# A minibinder against a methylphosphotriester-DNA methyltransferase family protein

The target is a methylphosphotriester-DNA--protein-cysteine methyltransferase family protein from Pseudomonadota.

Target sequence: MLFDLPDPDLLYAALLARDHRFDGQAFVCVSSTGVFCRLTCPARKPNRENCTFFASVGECIEAGFRACKRCHPIQASAMADPAVAQLMQALDERPDFRWSEDHLERLGYDVSTVRRSFKRHFGMTFLEMARQRRLREGFQTLGSGLINRASSSKLLR

Starting binder sequence: DWEDLSPEEKKEAKKYLKYFFRTLINFFRSKKIRKVIKKILKANRKIAMKLYIKYFKKMRKKAKGLSQQQKMALLMEYQYEFFQEFVEAIEQ

The predicted pose of the binder on its target:
């Protein structure tokens, strides 16, 4: 098999039921509000068409979604690490920045320690997460550009 | 090309088709933009399907030996490359 797909119909049913079995195992990204949540989040349940499901917090953050302030989907232990908190903030502030190991070193980080910490908490390295952020920003740019040209050029007519 | 796929590959490509495009559409923040992108994809579905098969083949080849999380990250990268190439193709 290429990979295990989340079954979005199954996961939406779990979201409606606030199914605890998926806690930490699946997350919902809500396109209309821009937040990601645990499936057990107490907030109002979004419409199915606005939902995308991911297996990790890292994927949700790369998708450009913010952590929900009601269900706190990022583990407190991850955010308690100052390096994690600082670097996550840096990604949010400059999602298109091209990070390198040299940048981390110049800021005073031990690259090996940061790599291990991000892999442990998010399942990917900081540099991998930063690359996915750049891709996400690139989507917005490509989409906006296409829409503007389509309005001018008759691509839709 | 669709014809180059084995029967097993065709079944797999059909299985992932809806997921590929649904998650691609939901990368866009604006509901207005998502609606327009969906219309553009439908209007150019021959190009979209040709490129989907191309990236499905690349994914199958490159994903071998990767963890589930690594495969999902690769999928996002290929969705970006797909969309970039799609935009170029429909603008000639």
């Amino acid at each position: 098999m290429l990979f295990d797909l989340p079954d979005p119909d199954l996961l939406y049913a779990a979201l409606l039921a606030r199914d605890h079995r998926f806690d930490g195992q699946a997350f919902v990204c809500v396109s209309s509000t821009g937040v990601f949540c645990r499936l057990t989040c107490p907030a109002r349940k979004p419409n199915r068409e606005n939902c995308t499901f991911f297996a990790s917090v890292g994927e949700c953050i790369e998708a450009g979604f913010r952590a929900c302030k009601r269900c706190h989907p990022i583990q407190a232990s991850a955010m308690a690490d100052p390096a994690v908190a600082q670097l996550m903030q840096a990604l949010d502030e400059r999602p298109d920045f091209r990070w390198s190991e040299d940048h981390l070193e110049r800021l005073g980080y031990d690259v090996s320690t940061v790599r291990r910490s991000f892999k442990r908490h998010f399942g990917m390295t900081f540099l991998e997460m930063a690359r996915q952020r750049r891709l996400r920003e690139g989507f917005q740019t490509l989409g906006s550009g296409l829409i503007n040209r389509a309005s001018s050029s008759k691509l839709l007519r | 090309d669709w014809e180059d796929l084995s029967p097993e590959e065709k079944k797999e490509a059909k299985k992932y088709l809806k997921y590929f495009f649904r998650t691609l559409i939901n990368f866009f923040r604006s509901k207005k933009i998502r609606k327009v992108i969906k219309k553009i994809l439908k209007a150019n579905r021959k190009i979209a399907m040709k490129l989907y098969i191309k990236y499905f083949k690349k994914m199958r080849k490159k994903a071998k030996g990767l963890s589930q999380q690594q495969k999902m990250a690769l999928l996002m990268e290929y969705q970006y490359e797909f969309f970039q190439e799609f935009v170029e193709a429909i603008e000639q």

All structures and binding effects here are computed predictions, which only experiments could confirm.

## Trial 1: Arg22 to Tyr, Asn26 to Gln

In binder helix 1, Arg22 lies near the target's like-charged Arg48, and Asn26 hydrogen-bonds to target Thr52. The variant is predicted to bind far worse. No reliable pose emerges to explain why, and the starting binder remains the working design.

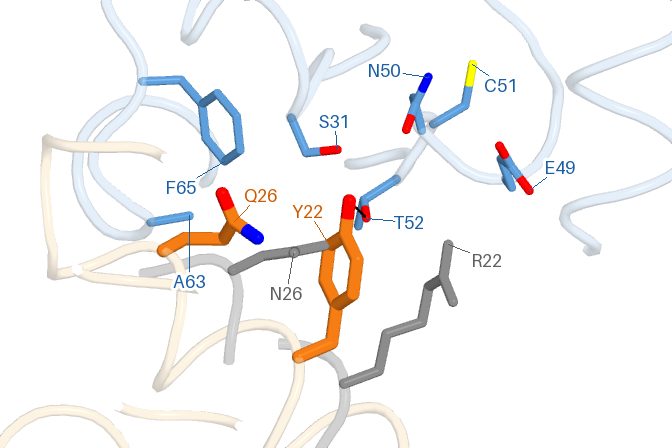
Arg22 to Tyr and Asn26 to Gln near target Asn50 and Thr52, with old side chains gray, new ones orange and target residues blue. Only one of the repeated predictions is pictured each time, with dashes for its possible hydrogen bonds; the description keeps to bonds found in a majority of the models.

## Trial 2: Leu75 to Gly, Glu91 to Ala

In binder helix 4, Leu75 rests against target Phe3, and Glu91 forms a salt bridge with target Arg149. The pair comes out ahead in the prediction and enters the working design.

Gly75 makes no lasting contact, and Ala91 only grazes target Arg149 and Leu155. Helix 1 loses contacts with the target's N-terminus, while binder Arg22, Phe27 and Phe83 gain target Ser31, Gly64 and Leu146, respectively. The benefit may lie in this redistribution.

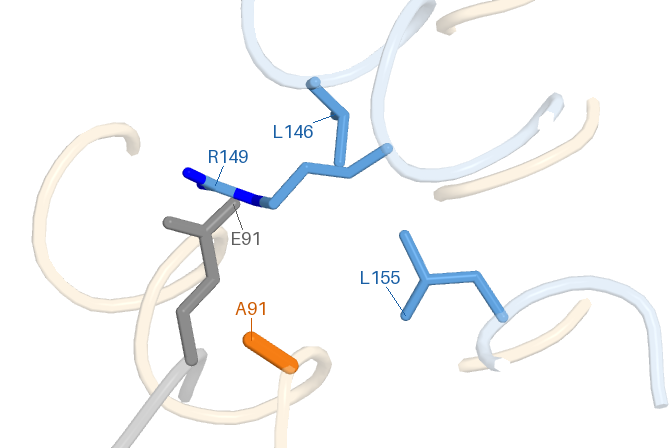
Glu91 to Ala beside target Arg149 and Leu155.

## Trial 3: Phe27 to Arg, Arg29 to Glu, Met76 to Leu

Phe27, ending helix 1, touches target Gly64 and Phe139. Arg29, in the following loop, pairs with target Glu137, and Met76 in helix 4 meets target Gly64, Gln132, Leu135 and Arg136. The predicted effect is positive, and all three swaps are kept.

Arg27 retains the packing and hydrogen-bonds to the backbone of target Ala63 and Gly64. Glu29 pairs with target Arg136, while Leu76 sits against target Gly64, Leu135 and Phe139. Both the new polar links and the nonpolar fit could contribute.

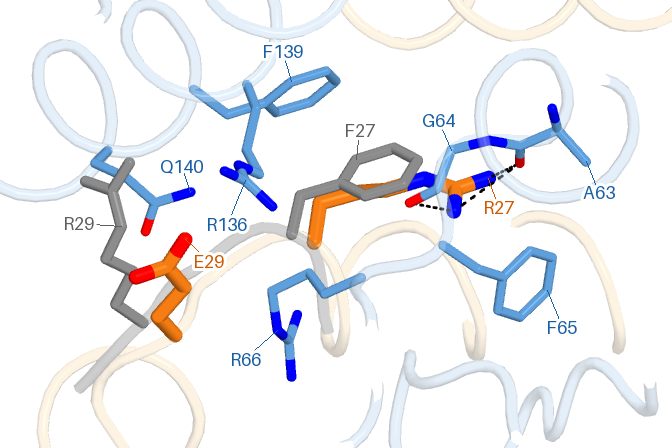
Phe27 to Arg and Arg29 to Glu among target Ala63, Gly64, Arg136 and Phe139.

## Trial 4: Phe28 to Thr, Ile37 to Leu

The binder's loop residue Phe28 lies against target Phe139 and Gly143, and Ile37 in helix 2 brushes target Gly143, Leu146 and Ile147. The variant falls far behind in the prediction and is dropped. Losing the aromatic ring is a plausible cause, but there is no dependable pose to check.

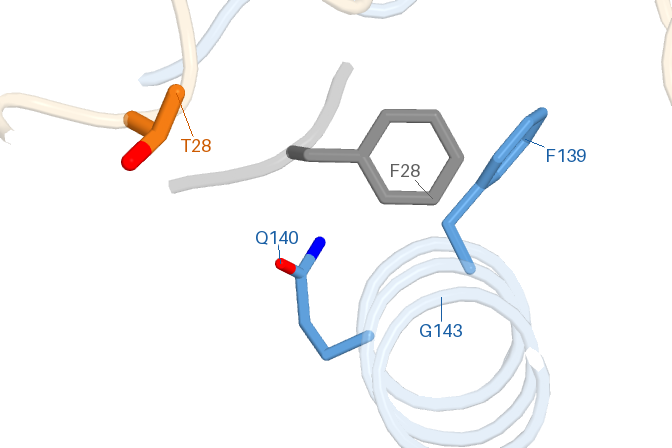
Phe28 to Thr, overlaid on the earlier pose, near target Phe139 and Gly143.

## Trial 5: Gln69 to His, Ile90 to Val

At opposite ends of helix 4, Gln69 touches target Glu62 and Ile90 skims target Leu146. The swaps are predicted to be beneficial and are carried forward. His69 hydrogen-bonds to target Glu62 and also contacts Phe54 and Glu59. Since Val90 stays peripheral, the ring's broader contact is the likelier explanation.

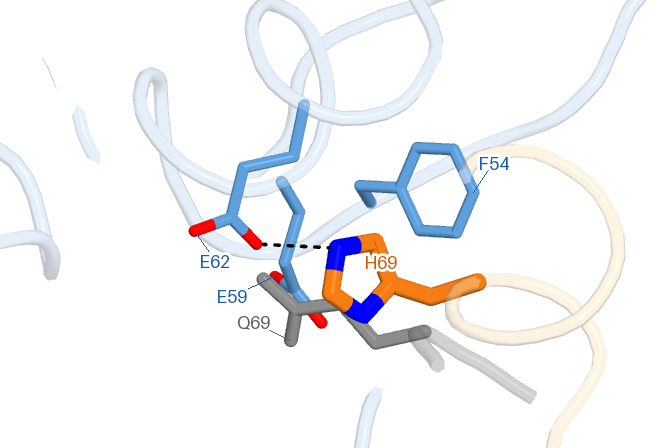
Gln69 to His by target Phe54, Glu59 and Glu62, with the old binder overlaid on the new pose.

## Trial 6: Thr23 to Phe, Glu77 to Asp

Thr23 in helix 1 touches target Ser31, and Glu77 in helix 4 forms a salt bridge with target Arg131. The predicted effect is strongly negative, so neither swap stays. Both contacts survive, but binder Tyr19 loses target Ser31, and Glu29 loses its packing against target Gln140. The bulky ring may unsettle its neighbors, or aspartate may weaken its helix.

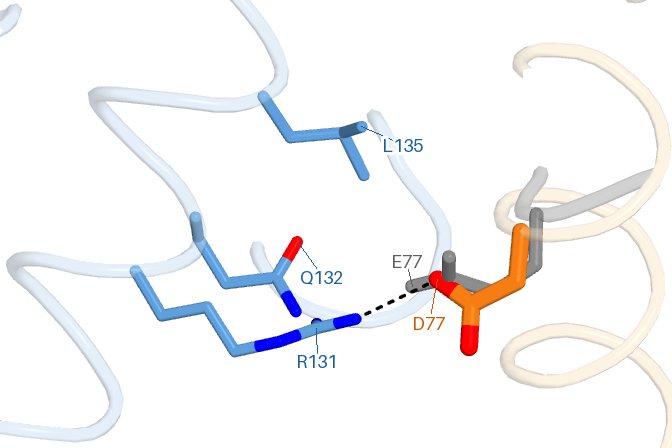
Glu77 to Asp beside target Arg131.

## Trial 7: Val36 to Pro, Ile40 to Val

In helix 2, Val36 contacts target Ile147 and Ile40 contacts target Leu146. The pair is predicted to be about neutral and is not adopted. Both replacements keep their partners, suggesting a tolerant patch, although binder Ile33 loses target Ile147 and Arg27 loses its bond to target Ala63.

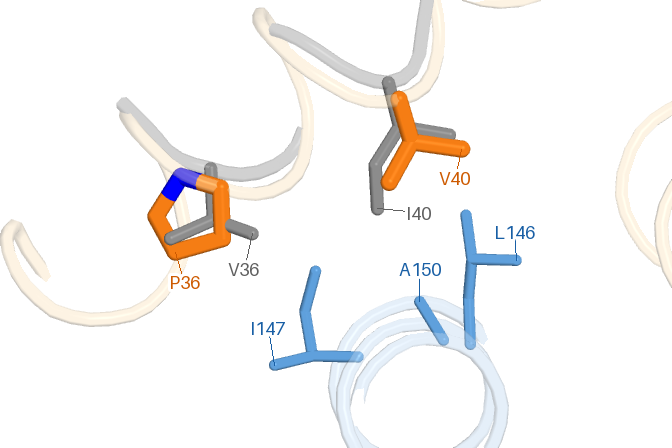
Val36 to Pro and Ile40 to Val against target Leu146 and Ile147.

## Trial 8: Gln68 to Ser, Glu77 to Arg

In helix 4, Gln68 scarcely reaches target Thr52, while Glu77 pairs with target Arg131. Predicted binding is essentially unchanged, and the working design stands. Neither new residue holds a target contact, so the salt bridge appears dispensable.

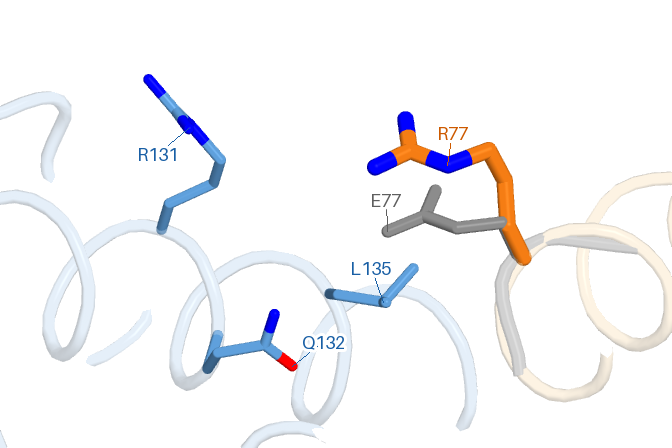
Glu77 to Arg near target Arg131.

## Trial 9: Asn26 to Ser, Glu29 to Gln

Binder Asn26 hydrogen-bonds to the backbone of target Ser31 and Ser32 and nestles against Thr33 and Gly34. Binder Glu29 pairs with target Arg136 and touches Arg66 and Gln140. The variant is predicted to bind worse and is set aside.

Both new residues retain contact only with target Arg66. Serine is probably too short to reach the Ser31 loop, and glutamine cannot form the salt bridge. Either loss could matter.

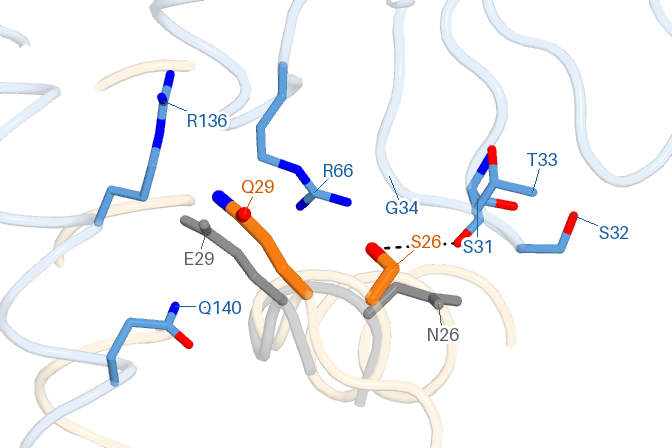
Asn26 to Ser and Glu29 to Gln with target Ser31, Ser32, Arg66 and Arg136.

## Trial 10: Asn26 to Ala, Gln79 to Arg

Asn26 holds the target's Ser31 loop, and Gln79 in helix 4 grazes target Phe139. These swaps are predicted to be strongly deleterious and are discarded. The pose shifts, with Ala26 disengaged and Arg79 against target Phe3 and Phe139. Lost hydrogen bonds may free the binder to move, though the arginine could also displace it.

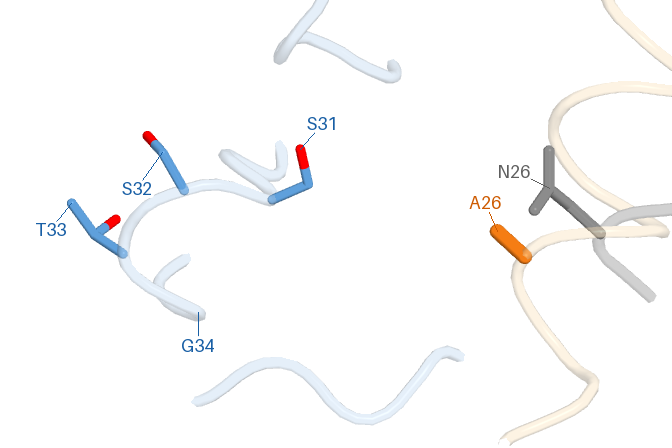
Asn26 to Ala opposite target Ser31 through Gly34.

## Trial 11: Phe28 to Ile, Tyr80 to Val

Binder Phe28 covers target Phe139 and Gly143, while Tyr80 in helix 4 spans target Leu135, Gly138, Phe139 and Leu142. The prediction puts this variant far behind, and it is dropped. Ile28 trades target Gly143 for Gln140, and Val80 reaches only Phe139. Smaller, branched side chains probably cannot fill the space over the target's helical glycines.

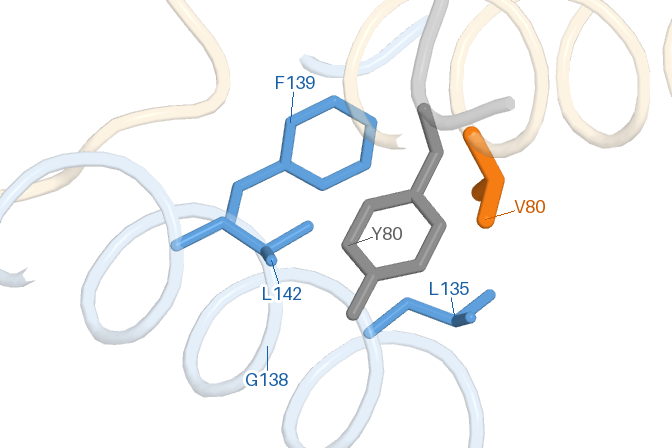
Tyr80 to Val over target Leu135, Gly138, Phe139 and Leu142.

## Trial 12: Ile33 to Val, His69 to Gln

Ile33 in helix 2 touches target Ile147, and His69 meets target Phe54, Glu59 and Glu62. The predicted effect is negative, leaving the working design as it is. Val33 keeps its partner, while Gln69 still hydrogen-bonds to target Glu62 but no longer packs against it. Together with trial 5, this suggests a preference for histidine, though neither trial isolates it.

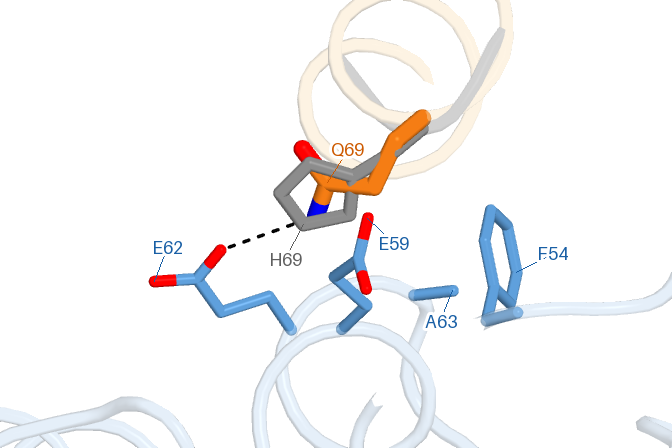
His69 to Gln by target Phe54, Glu59 and Glu62.

## Trial 13: Glu77 to Arg, Val87 to Ile

Along helix 4, Glu77 pairs with target Arg131 and Val87 touches target Leu146. The variant comes out roughly level in the prediction and is not kept. The salt bridge again disappears. Ile87 adds target Leu142 while binder Phe86 loses target Leu146, so gains and losses may cancel.

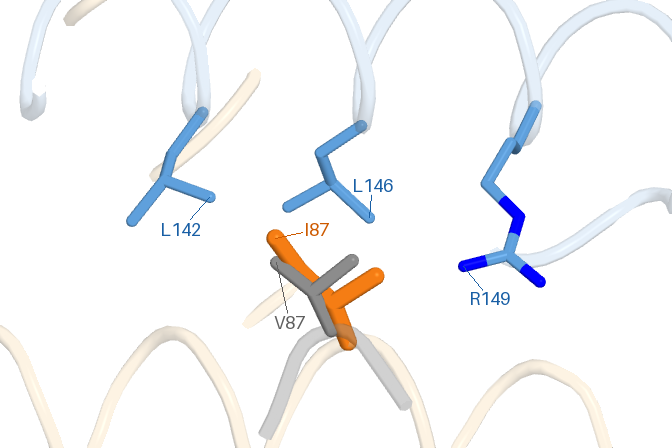
Val87 to Ile beside target Leu142 and Leu146.

## Trial 14: Asn26 to Gln, Ile37 to Val, Ala91 to Gln

Binder Asn26 bonds to the target's Ser31 loop, Ile37 touches target Ile147, and Ala91 skims target Arg149. The predicted effect is about neutral, and no swap is retained. Gln26 preserves the bond to target Ser32 and the loop packing, Val37 only grazes target Leu146, and Gln91 rests against target Arg149. In this setting, the longer amide seems an adequate substitute at position 26.

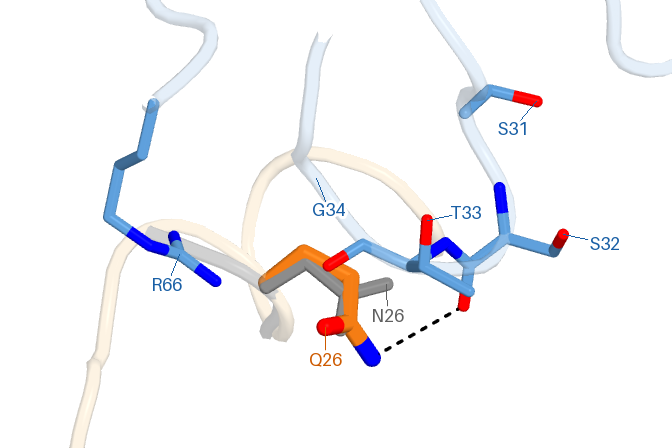
Asn26 to Gln with target Ser31 through Gly34 and Arg66.

## Trial 15: Leu76 to Val, Tyr80 to Leu, Phe83 to Leu

These residues form one face of helix 4, covering the target helix from Leu135 to Leu146. With all three swapped, the binder is predicted to bind far worse, and the variant is discarded.

It takes a different pose, with Val76 nearly detached, Leu80 against target Glu128, Arg131 and Gln132, and Leu83 on target Leu135 and Phe139. As the replacements are all nonpolar, size and shape probably set the alignment of the two helices.

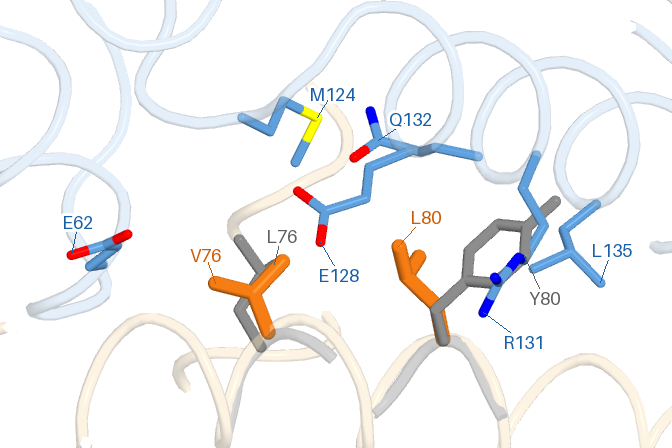
Tyr80 to Leu and Leu76 to Val near target Glu128, Arg131 and Gln132, with the old binder overlaid on the new pose.

## Trial 16: Asn26 to Gln, Glu29 to Arg, Leu76 to Arg

Binder Asn26 engages the target's Ser31 loop, Glu29 pairs with target Arg136, and Leu76 fits against target Gly64, Leu135 and Phe139. The combination is predicted to be strongly deleterious and is dropped.

In the altered pose, Gln26 meets target Thr52, Arg29 meets target Phe65, and Arg76 hardly touches the target. Because Gln26 is tolerated in trial 14, the likelier causes are positive charge in a nonpolar site and charge reversal beside target arginines.

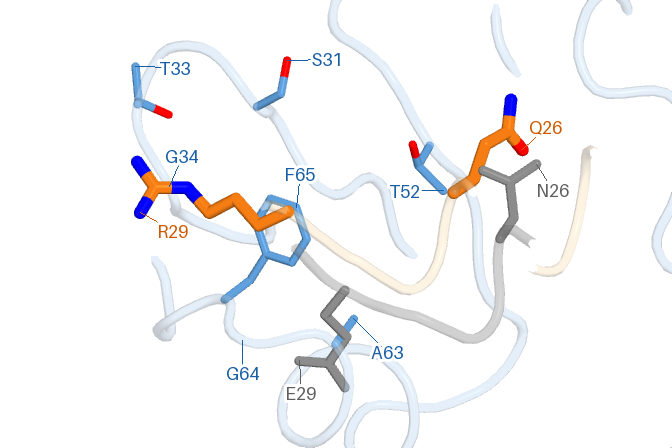
Glu29 to Arg and Asn26 to Gln near target Thr52 and Phe65, with the old binder overlaid on the new pose.

## Trial 17: Glu77 to Asp, Tyr80 to Gln

In helix 4, Glu77 pairs with target Arg131, and Tyr80 lies across the patch around target Gly138. The variant comes out far behind in the prediction and is not kept. Asp77 maintains the salt bridge, but Gln80 loses target Gly138 and Leu142. The missing ring is a likely cause, although Asp77, shared with trial 6, may contribute.

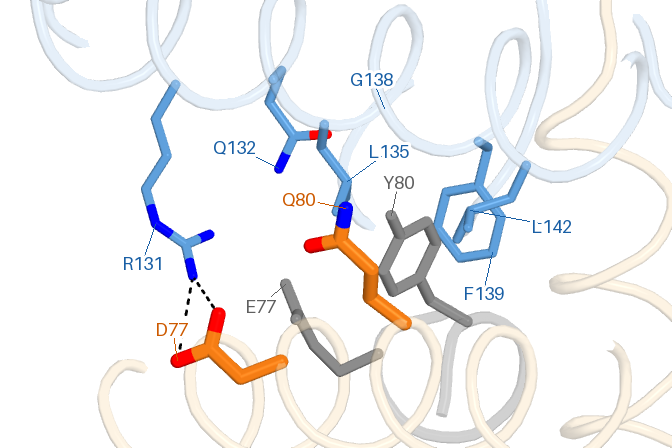
Tyr80 to Gln and Glu77 to Asp with target Arg131, Gly138 and Leu142.

## The final design

The best design combines the swaps of trials 2, 3 and 5 and is predicted to bind far better than the starting binder, with a confidently modelled interface.

Final sequence: DWEDLSPEEKKEAKKYLKYFFRTLINRFESKKIRKVIKKILKANRKIAMKLYIKYFKKMRKKAKGLSQHQKMALGLEYQYEFFQEFVEAVAQ

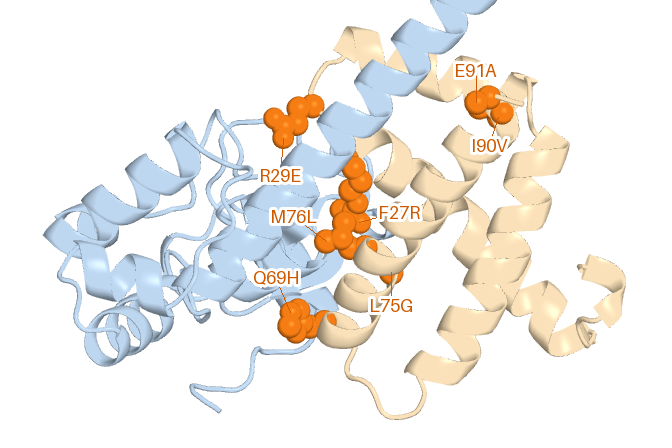
The final complex, with the target pale blue, the binder pale orange and side chains that differ from the start as orange spheres.

## What this target wants from a binder

The predictions favor close nonpolar coverage of the target helix from Leu135 to Leu146, supplied by leucine at binder position 76 and aromatic rings at 28, 80 and 83. Around this core, they favor an amide at 26 for the target's Ser31 loop, arginine at 27 for the backbone of target Ala63 and Gly64, glutamate at 29 opposite target Arg136, and histidine at 69 beside target Glu62. These preferences are inferred from grouped swaps.

The tested changes at binder positions 36, 40 and 87 appear tolerated, and salt bridges from 77 and 91 seem unnecessary. The predictions disfavor variants that shrink the core rings, put arginine at 76 or remove the amide at 26, as well as those carrying Phe23 or Asp77.